Designing a nanobody against an SCP2 sterol-binding domain-containing protein from Bacillota

Target sequence, possibly one domain of the protein: MATAEELREALEDFVFRYREEPRLKVMNRDWDRVLHVAPTDLPEGHFTLRVKDGDVFLEDGAPENPDMVLRATSDLLTDLFFGDISPTEPYMKGDLRIEASEEDTMRLDVITLMIWGE

Starting nanobody, numbered sequentially rather than by an antibody scheme: QVQLVESGGGLVQAGGSLTLSCVASGRTFSLYAMGWFRQAPGKEREFVAAIRWFGGKTNYADSVKGRFTISRDDAKNTVYLQMNSLKPEETAVYYCAAYKGSRYLGLPEKYAYWGQGTQVTVSS

Structure prediction before any mutation:
Amino acid sequence: MATAEELREALEDFVFRYREEPRLKVMNRDWDRVLHVAPTDLPEGHFTLRVKDGDVFLEDGAPENPDMVLRATSDLLTDLFFGDISPTEPYMKGDLRIEASEEDTMRLDVITLMIWGE
Amino acid sequence: QVQLVESGGGLVQAGGSLTLSCVASGRTFSLYAMGWFRQAPGKEREFVAAIRWFGGKTNYADSVKGRFTISRDDAKNTVYLQMNSLKPEETAVYYCAAYKGSRYLGLPEKYAYWGQGTQVTVSS
Repeated sequence: MATAEELREALEDFVFRYREEPRLKVMNRDWDRVLHVAPTDLPEGHFTLRVKDGDVFLEDGAPENPDMVLRATSDLLTDLFFGDISPTEPYMKGDLRIEASEEDTMRLDVITLMIWGE
Repeated sequence: QVQLVESGGGLVQAGGSLTLSCVASGRTFSLYAMGWFRQAPGKEREFVAAIRWFGGKTNYADSVKGRFTISRDDAKNTVYLQMNSLKPEETAVYYCAAYKGSRYLGLPEKYAYWGQGTQVTVSS
């Protein structure tokens, strides 16, 4: 089980890596979205990632009207956002639930590949 | 894609000091956690120290805490290991390594890129 501080550190690392990839700013300029990071086992560990004008911002707490929700244990979310595990297997097993449109889910997959792929 | 070259090894008397350097070339140095590992003859490669890219957070093996300091200079694509109060049992080949993640700093299997190593010999 991760702490809220550990999950925050993973999310901050993700935001920085996102910002170090200038192609993401271009790709996502017209893709304004609100993502709820929703640990199933950590009530104080809910966060918001806001995509705006191609940039991404981390905010404390669950958003009121998310476009996308990531549901998993705090430990799995922490590993995912630190880049230590691929989302593919957890998603297929149901350990990671992505509540989003098909198009938005595919966009998230591309973002993950651009940050963590070779 | 990342190439690592260690330097600064050599012979030093017990109680002495050495600074190891690791110069990275290739793509993005600043997005990797950087680690130092060492391997004595006949032993498994063991964790020494690591530094996360974001926030500059450091991890040390218990055996070196207070004596070794890891640092990085992203402008020079260089990681340093300052080793003070060296002991003969710290004689080993020291390896620099790069790890794209950030959570499991002490696990050598997480590190994708490795240098060739630099020999450190501590005499009594």

Every structure and binding outcome described here is computed rather than measured.

Problem: Is a variant with K100N and S102F, both in CDR3, predicted to bind more tightly than the starting nanobody?

Solution: No; predicted binding is far weaker, and the start remains the parent sequence. K100 pairs with target E118, lies against target W116 and hydrogen-bonds to the target backbone, while S102 rests on target F82. The variant cannot be placed reliably on the target, so its contacts are unknown. Lost charge or added bulk could be responsible.

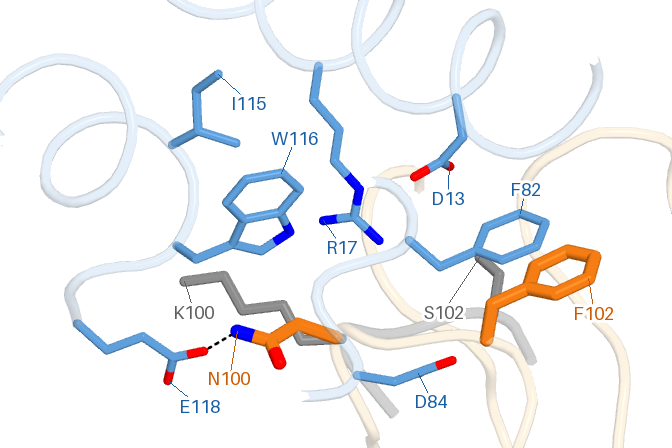
K100N and S102F near target F82, W116 and E118, with old side chains gray, new ones orange and target residues blue. The close-ups each come from a single predicted structure, whose polar contacts are dashed; the text goes by what most predictions agree on, which may be fewer bonds.

Problem: Does W53T, in CDR2, hurt predicted binding?

Solution: No, it is predicted to help, and T53 enters the parent sequence. Tryptophan lies against target F16 and R17, whereas threonine only grazes these and target D13. The contacts do not explain the gain, though a smaller side chain may let the loop settle more easily.

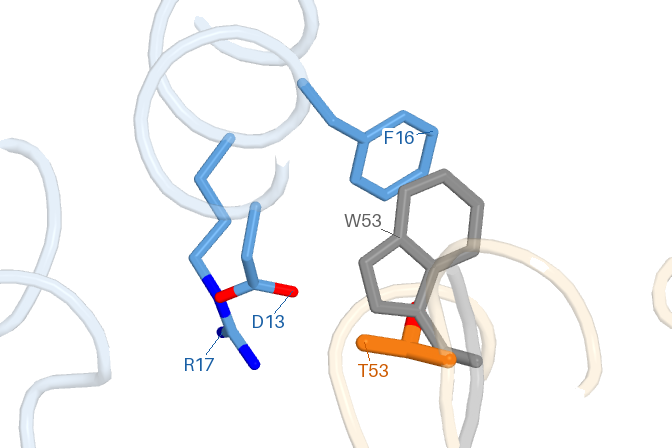
W53T beside target D13, F16 and R17.

Problem: Which better describes the CDR3 variant Y99F with Y104Q: a stronger predicted binder than the parent sequence, or a weaker one?

Solution: A far weaker one in the model, so neither change stays. Y99 hydrogen-bonds to target D84, and Y104 to target D79. F99 hardly reaches its partner, Q104 makes no lasting contact, and binder R103 loses its bonds to target D75. The tyrosines probably help seat CDR3 on this acidic patch, though this variant cannot separate their roles.

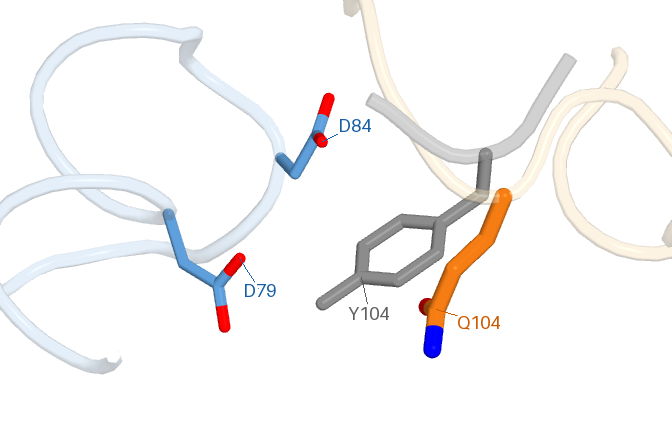
Y104Q beside target D79 and D84.

Problem: Are R52N and K57L, in CDR2, tolerated without loss of predicted affinity?

Solution: No, much predicted affinity is lost, and the parent sequence stands. R52 and K57 both form salt bridges with E9 on a target helix, and R52 also leans on target F82. N52 has no steady partner, and L57 only brushes target E9. Removing the positive charges around that glutamate is the likely cost.

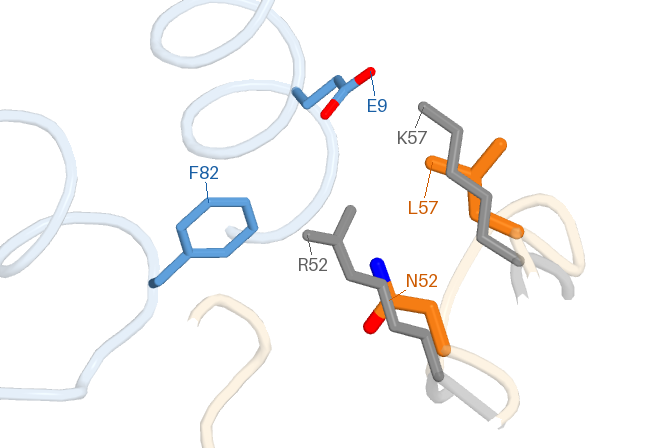
R52N and K57L with target E9 and F82.

Problem: How does the CDR3 variant S102G stack up against the parent sequence on predicted binding?

Solution: Ahead of it, and G102 is kept. Serine rests on target F82, while glycine instead makes a backbone hydrogen bond to D84 in a target loop. Binder K100 loses its packing against target W116. Having no side chain may let the backbone at 102 approach the aspartate.

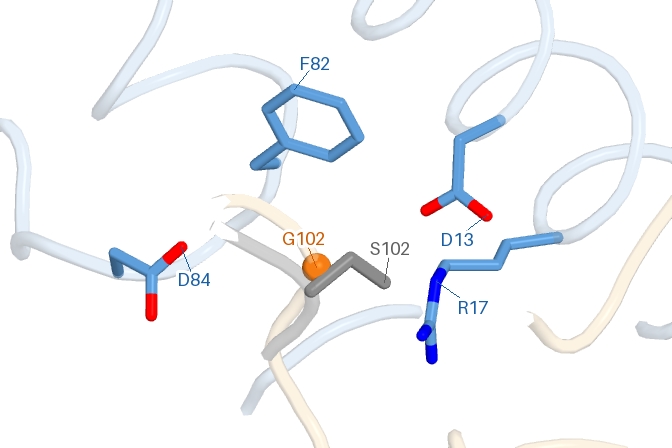
S102G near target F82 and D84.

Problem: Is predicted binding preserved, improved, or reduced following S30G in CDR1 and F54D in CDR2?

Solution: Preserved, and the parent sequence is unchanged. S30 skims target F16 and E20, and G30 skims only the former. D54 lies against target F16 as phenylalanine does, and binder K57 gains packing with target E9. Position 54 apparently does not require an aromatic ring.

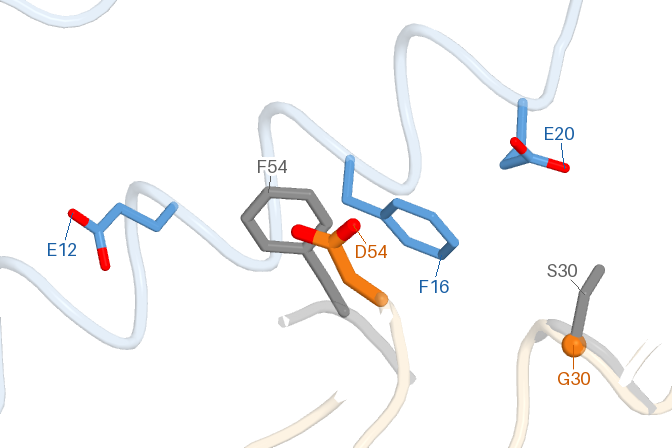
S30G and F54D with target E12, F16 and E20.

Problem: Is a variant with T28S in CDR1 and F54H in CDR2 predicted to bind more tightly than the parent sequence?

Solution: Yes, modelled binding is tighter, and both changes carry forward. Neither residue at 28 holds a target contact, and H54 keeps the contact with target F16. Binder L31 gains packing with target F16, and binder K57 with target E9. The benefit may be indirect, and neither change can be credited alone.

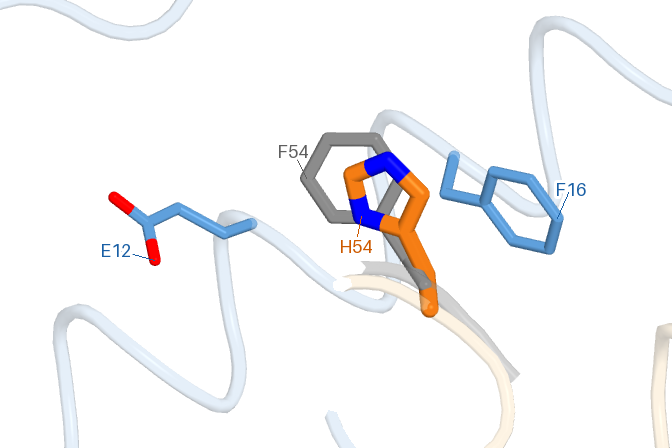
F54H beside target E12 and F16.

Problem: Does Y99F on its own hurt predicted binding?

Solution: Yes, predicted binding suffers greatly, so Y99 stays. Tyrosine presses against target D84 and hydrogen-bonds to it, while phenylalanine scarcely touches it. The side chains differ only by a hydroxyl, which strongly suggests that this bond anchors CDR3.

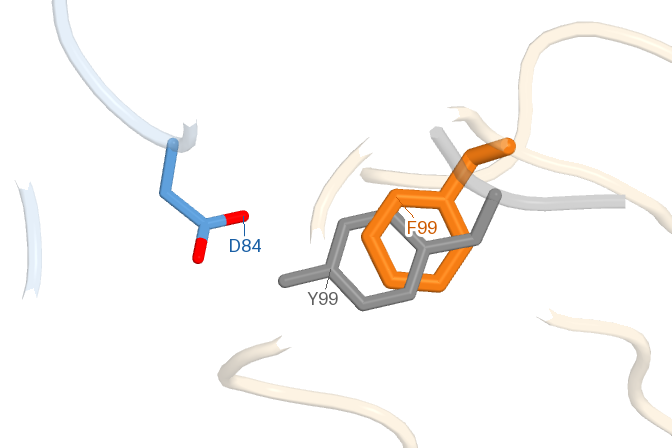
Y99F beside target D84.

Problem: With H54F in CDR2 and G101A in CDR3, is the variant a stronger or a weaker predicted binder than the parent sequence?

Solution: Neither; it is predicted to bind equivalently and is not adopted. F54 keeps histidine's contact with target F16 and adds target E12. A101 rests on target G83 and D84, where glycine makes only glancing contact, but binder G102 loses its backbone bond to target D84. The gains and the loss may cancel.

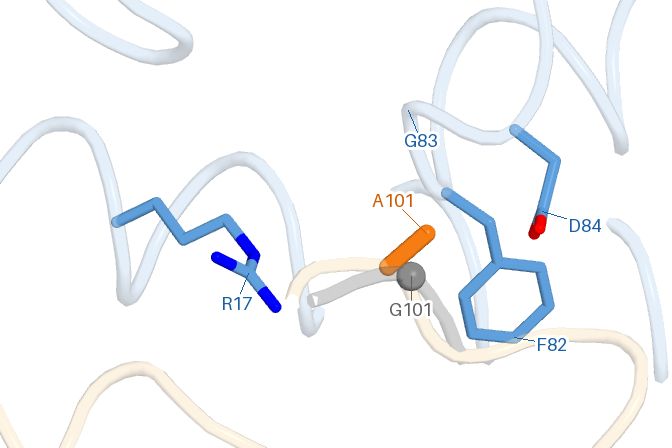
G101A near target F82, G83 and D84.

Problem: Are S30R in CDR1 and K100R in CDR3 tolerated without loss of predicted affinity?

Solution: Yes, predicted affinity even improves, and both join the parent sequence. R30 turns serine's faint contact with target E20 into packing and a salt bridge. R100 keeps lysine's backbone bond to target R17, hydrogen-bonds to the backbone of target I115 and lies against target W116. Together these gains seem to outweigh placing R100 near the like charge of target R17 and losing binder L31's packing with target F16.

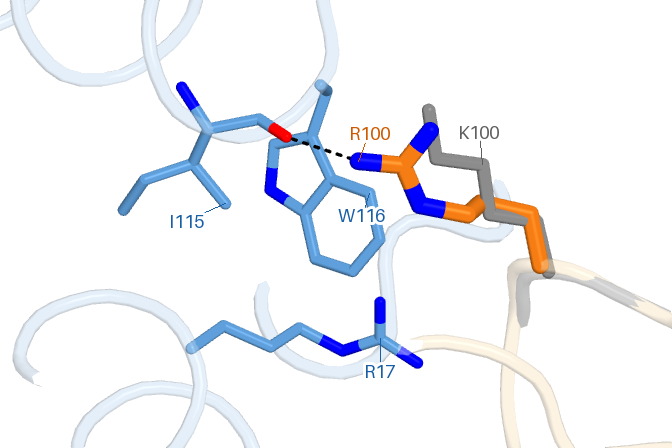
K100R with target R17, I115 and W116.

Problem: How does a variant with L31K in CDR1 and G55P in CDR2 compare with the parent sequence on predicted binding?

Solution: Roughly level, so neither is kept. K31 retains the backbone bond to target R17 but trades leucine's packing against target R17 and E20 for a salt bridge with target E21 and a bond to the backbone of target M114. P55 reaches target F16, whereas glycine has no steady contact. A level result can conceal opposing effects.

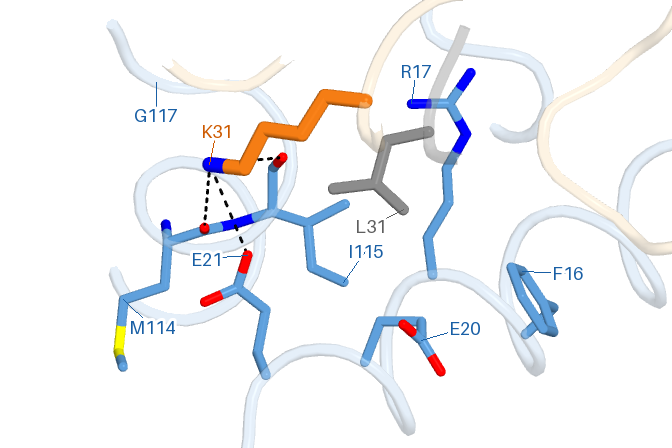
L31K among target R17, E20, E21 and M114.

Problem: Is predicted binding preserved, improved, or reduced when L31K comes with Y99R?

Solution: Reduced, and the parent sequence stands. K31 again exchanges packing for a salt bridge with target E21. R99 replaces tyrosine's hydrogen bond and packing at target D84 with a salt bridge. Charge pairs carry a cost in shedding water and may not repay the lost fit, though either change could be responsible.

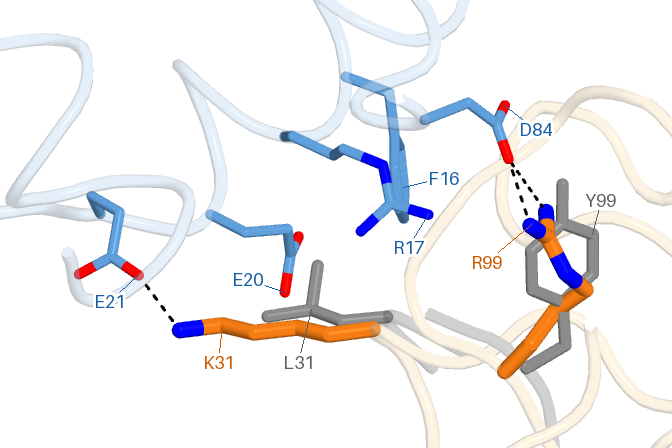
L31K and Y99R with target R17, E20, E21 and D84.

Problem: Is a variant with R27K in CDR1 and G102A in CDR3 expected to bind more tightly than the parent sequence?

Solution: No; computed binding is far weaker, and both are dropped. R27 only grazes target E118, and K27 has no steady partner. A102 rests on target F82 but lacks glycine's backbone bond to target D84, just as serine does. That parallel points toward position 102, although the change is not isolated here.

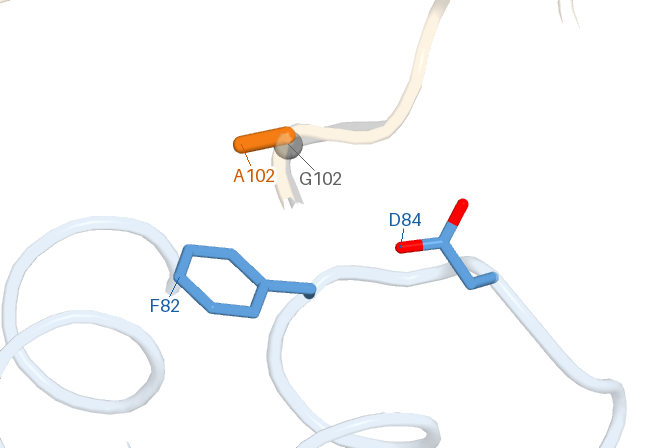
G102A beside target F82 and D84.

Problem: Does L31K by itself hurt predicted binding?

Solution: Yes, it hurts in the model, so L31 stays. Lysine keeps the backbone bond to target R17 and pairs with target E21, but gives up packing against target R17 and E20. Leucine probably suits the carbon-rich stems of those charged residues. In hindsight, G55P may offset this loss in the earlier pairing.

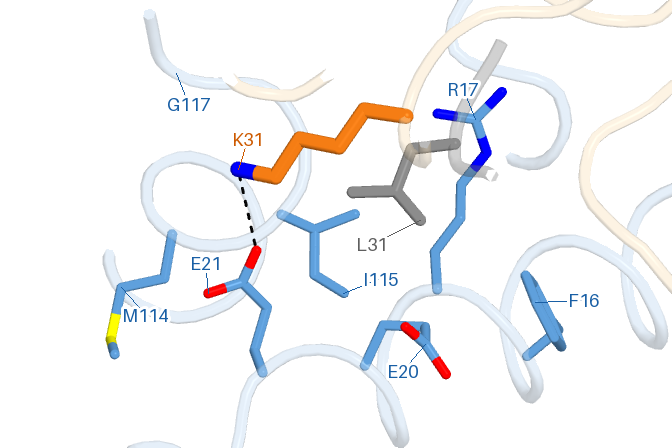
L31K near target R17, E20 and E21.

Problem: Which better describes a variant with R30V in CDR1 and R103Y in CDR3: a stronger predicted binder than the parent sequence, or a weaker one?

Solution: A much weaker one by prediction, and both arginines remain. V30 lies against target F16 instead of pairing with target E20. Y103 still contacts target D75, T78, D79, F82 and D84, but cannot form arginine's salt bridges with target D75 and D79. Lost charge pairing at either site or both is the likely cause.

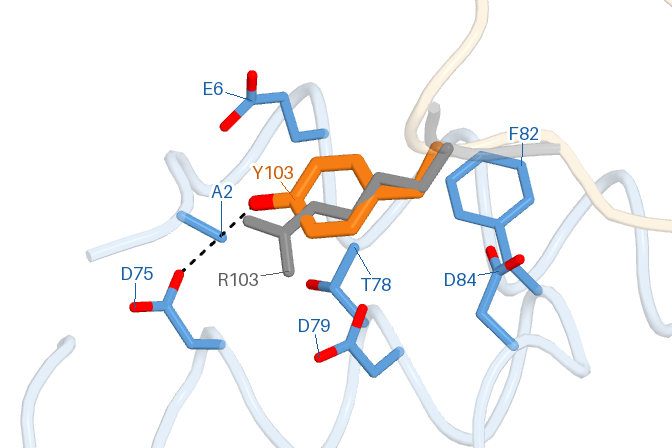
R103Y among target D75, T78, D79, F82 and D84.

Problem: Is K57R, in CDR2, tolerated without loss of predicted affinity?

Solution: Yes, with predicted affinity essentially unchanged, and the parent sequence keeps K57. Both side chains form salt bridges with target E5 and E9, although arginine loses lysine's packing against the latter. Charge seems to matter more here than exact shape.

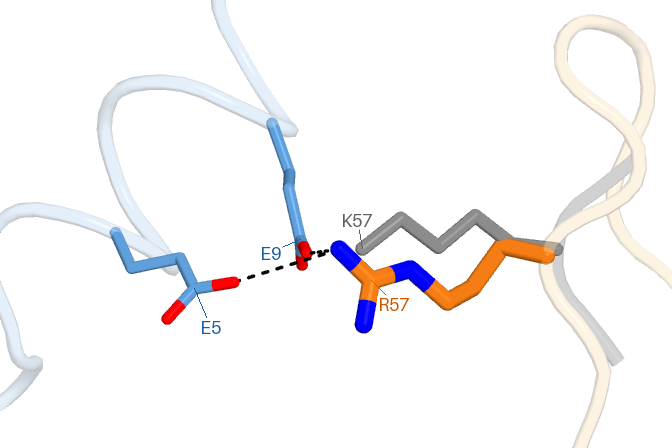
K57R beside target E5 and E9.

Problem: How does a variant with T53S in CDR2 and G101Y in CDR3 stack up against the parent sequence on predicted binding?

Solution: Far behind it, so neither is adopted. In the current parent sequence, T53 hydrogen-bonds to target D13 and rests on target F16, whereas S53 bonds to target R17 instead. Y101 spreads over target F82, G83, D84 and W116, well beyond glycine's light touch. Its bulk may strain CDR3, or threonine's contacts may be missed.

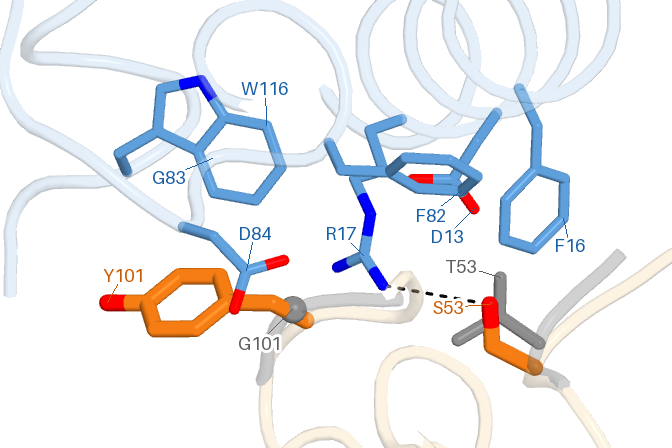
T53S and G101Y with target D13, F16, R17, F82, D84 and W116.

The best design overall carries T28S, S30R, W53T, F54H, K100R and S102G. It is predicted to bind far better than the start, with a confidently modelled interface.

Its sequence: QVQLVESGGGLVQAGGSLTLSCVASGRSFRLYAMGWFRQAPGKEREFVAAIRTHGGKTNYADSVKGRFTISRDDAKNTVYLQMNSLKPEETAVYYCAAYRGGRYLGLPEKYAYWGQGTQVTVSS

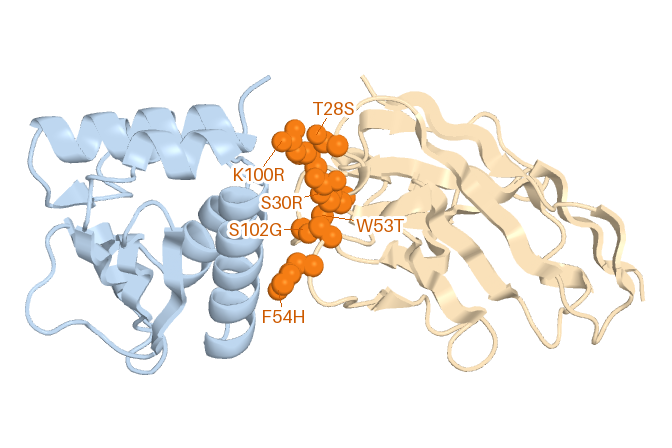
The whole final complex, with the target pale blue, the binder pale orange and side chains that differ from the start as orange spheres.

Against this largely acidic surface, the predictions favor positive side chains at particular places: binder R52 and K57 facing target E9, with arginine also acceptable at 57, and binder R103 facing target D75 and D79. They also favor the combination of binder R30, by target E20, and R100, by target I115 and W116. Most of this evidence comes from paired changes. The clearest single requirement is the hydroxyl of binder Y99 at target D84, with binder Y104 making a similar bond to target D79.

Elsewhere, the predictions favor fit: leucine at binder position 31 against target R17 and E20, compact threonine at 53 by target D13 and F16, and glycine at 102 for its backbone bond to target D84. Binder position 54 seems permissive, and 101 appears safest when small. They disfavor stripping the paired positive charges, adding bulk at the CDR3 glycines, and trading established packing for a new salt bridge.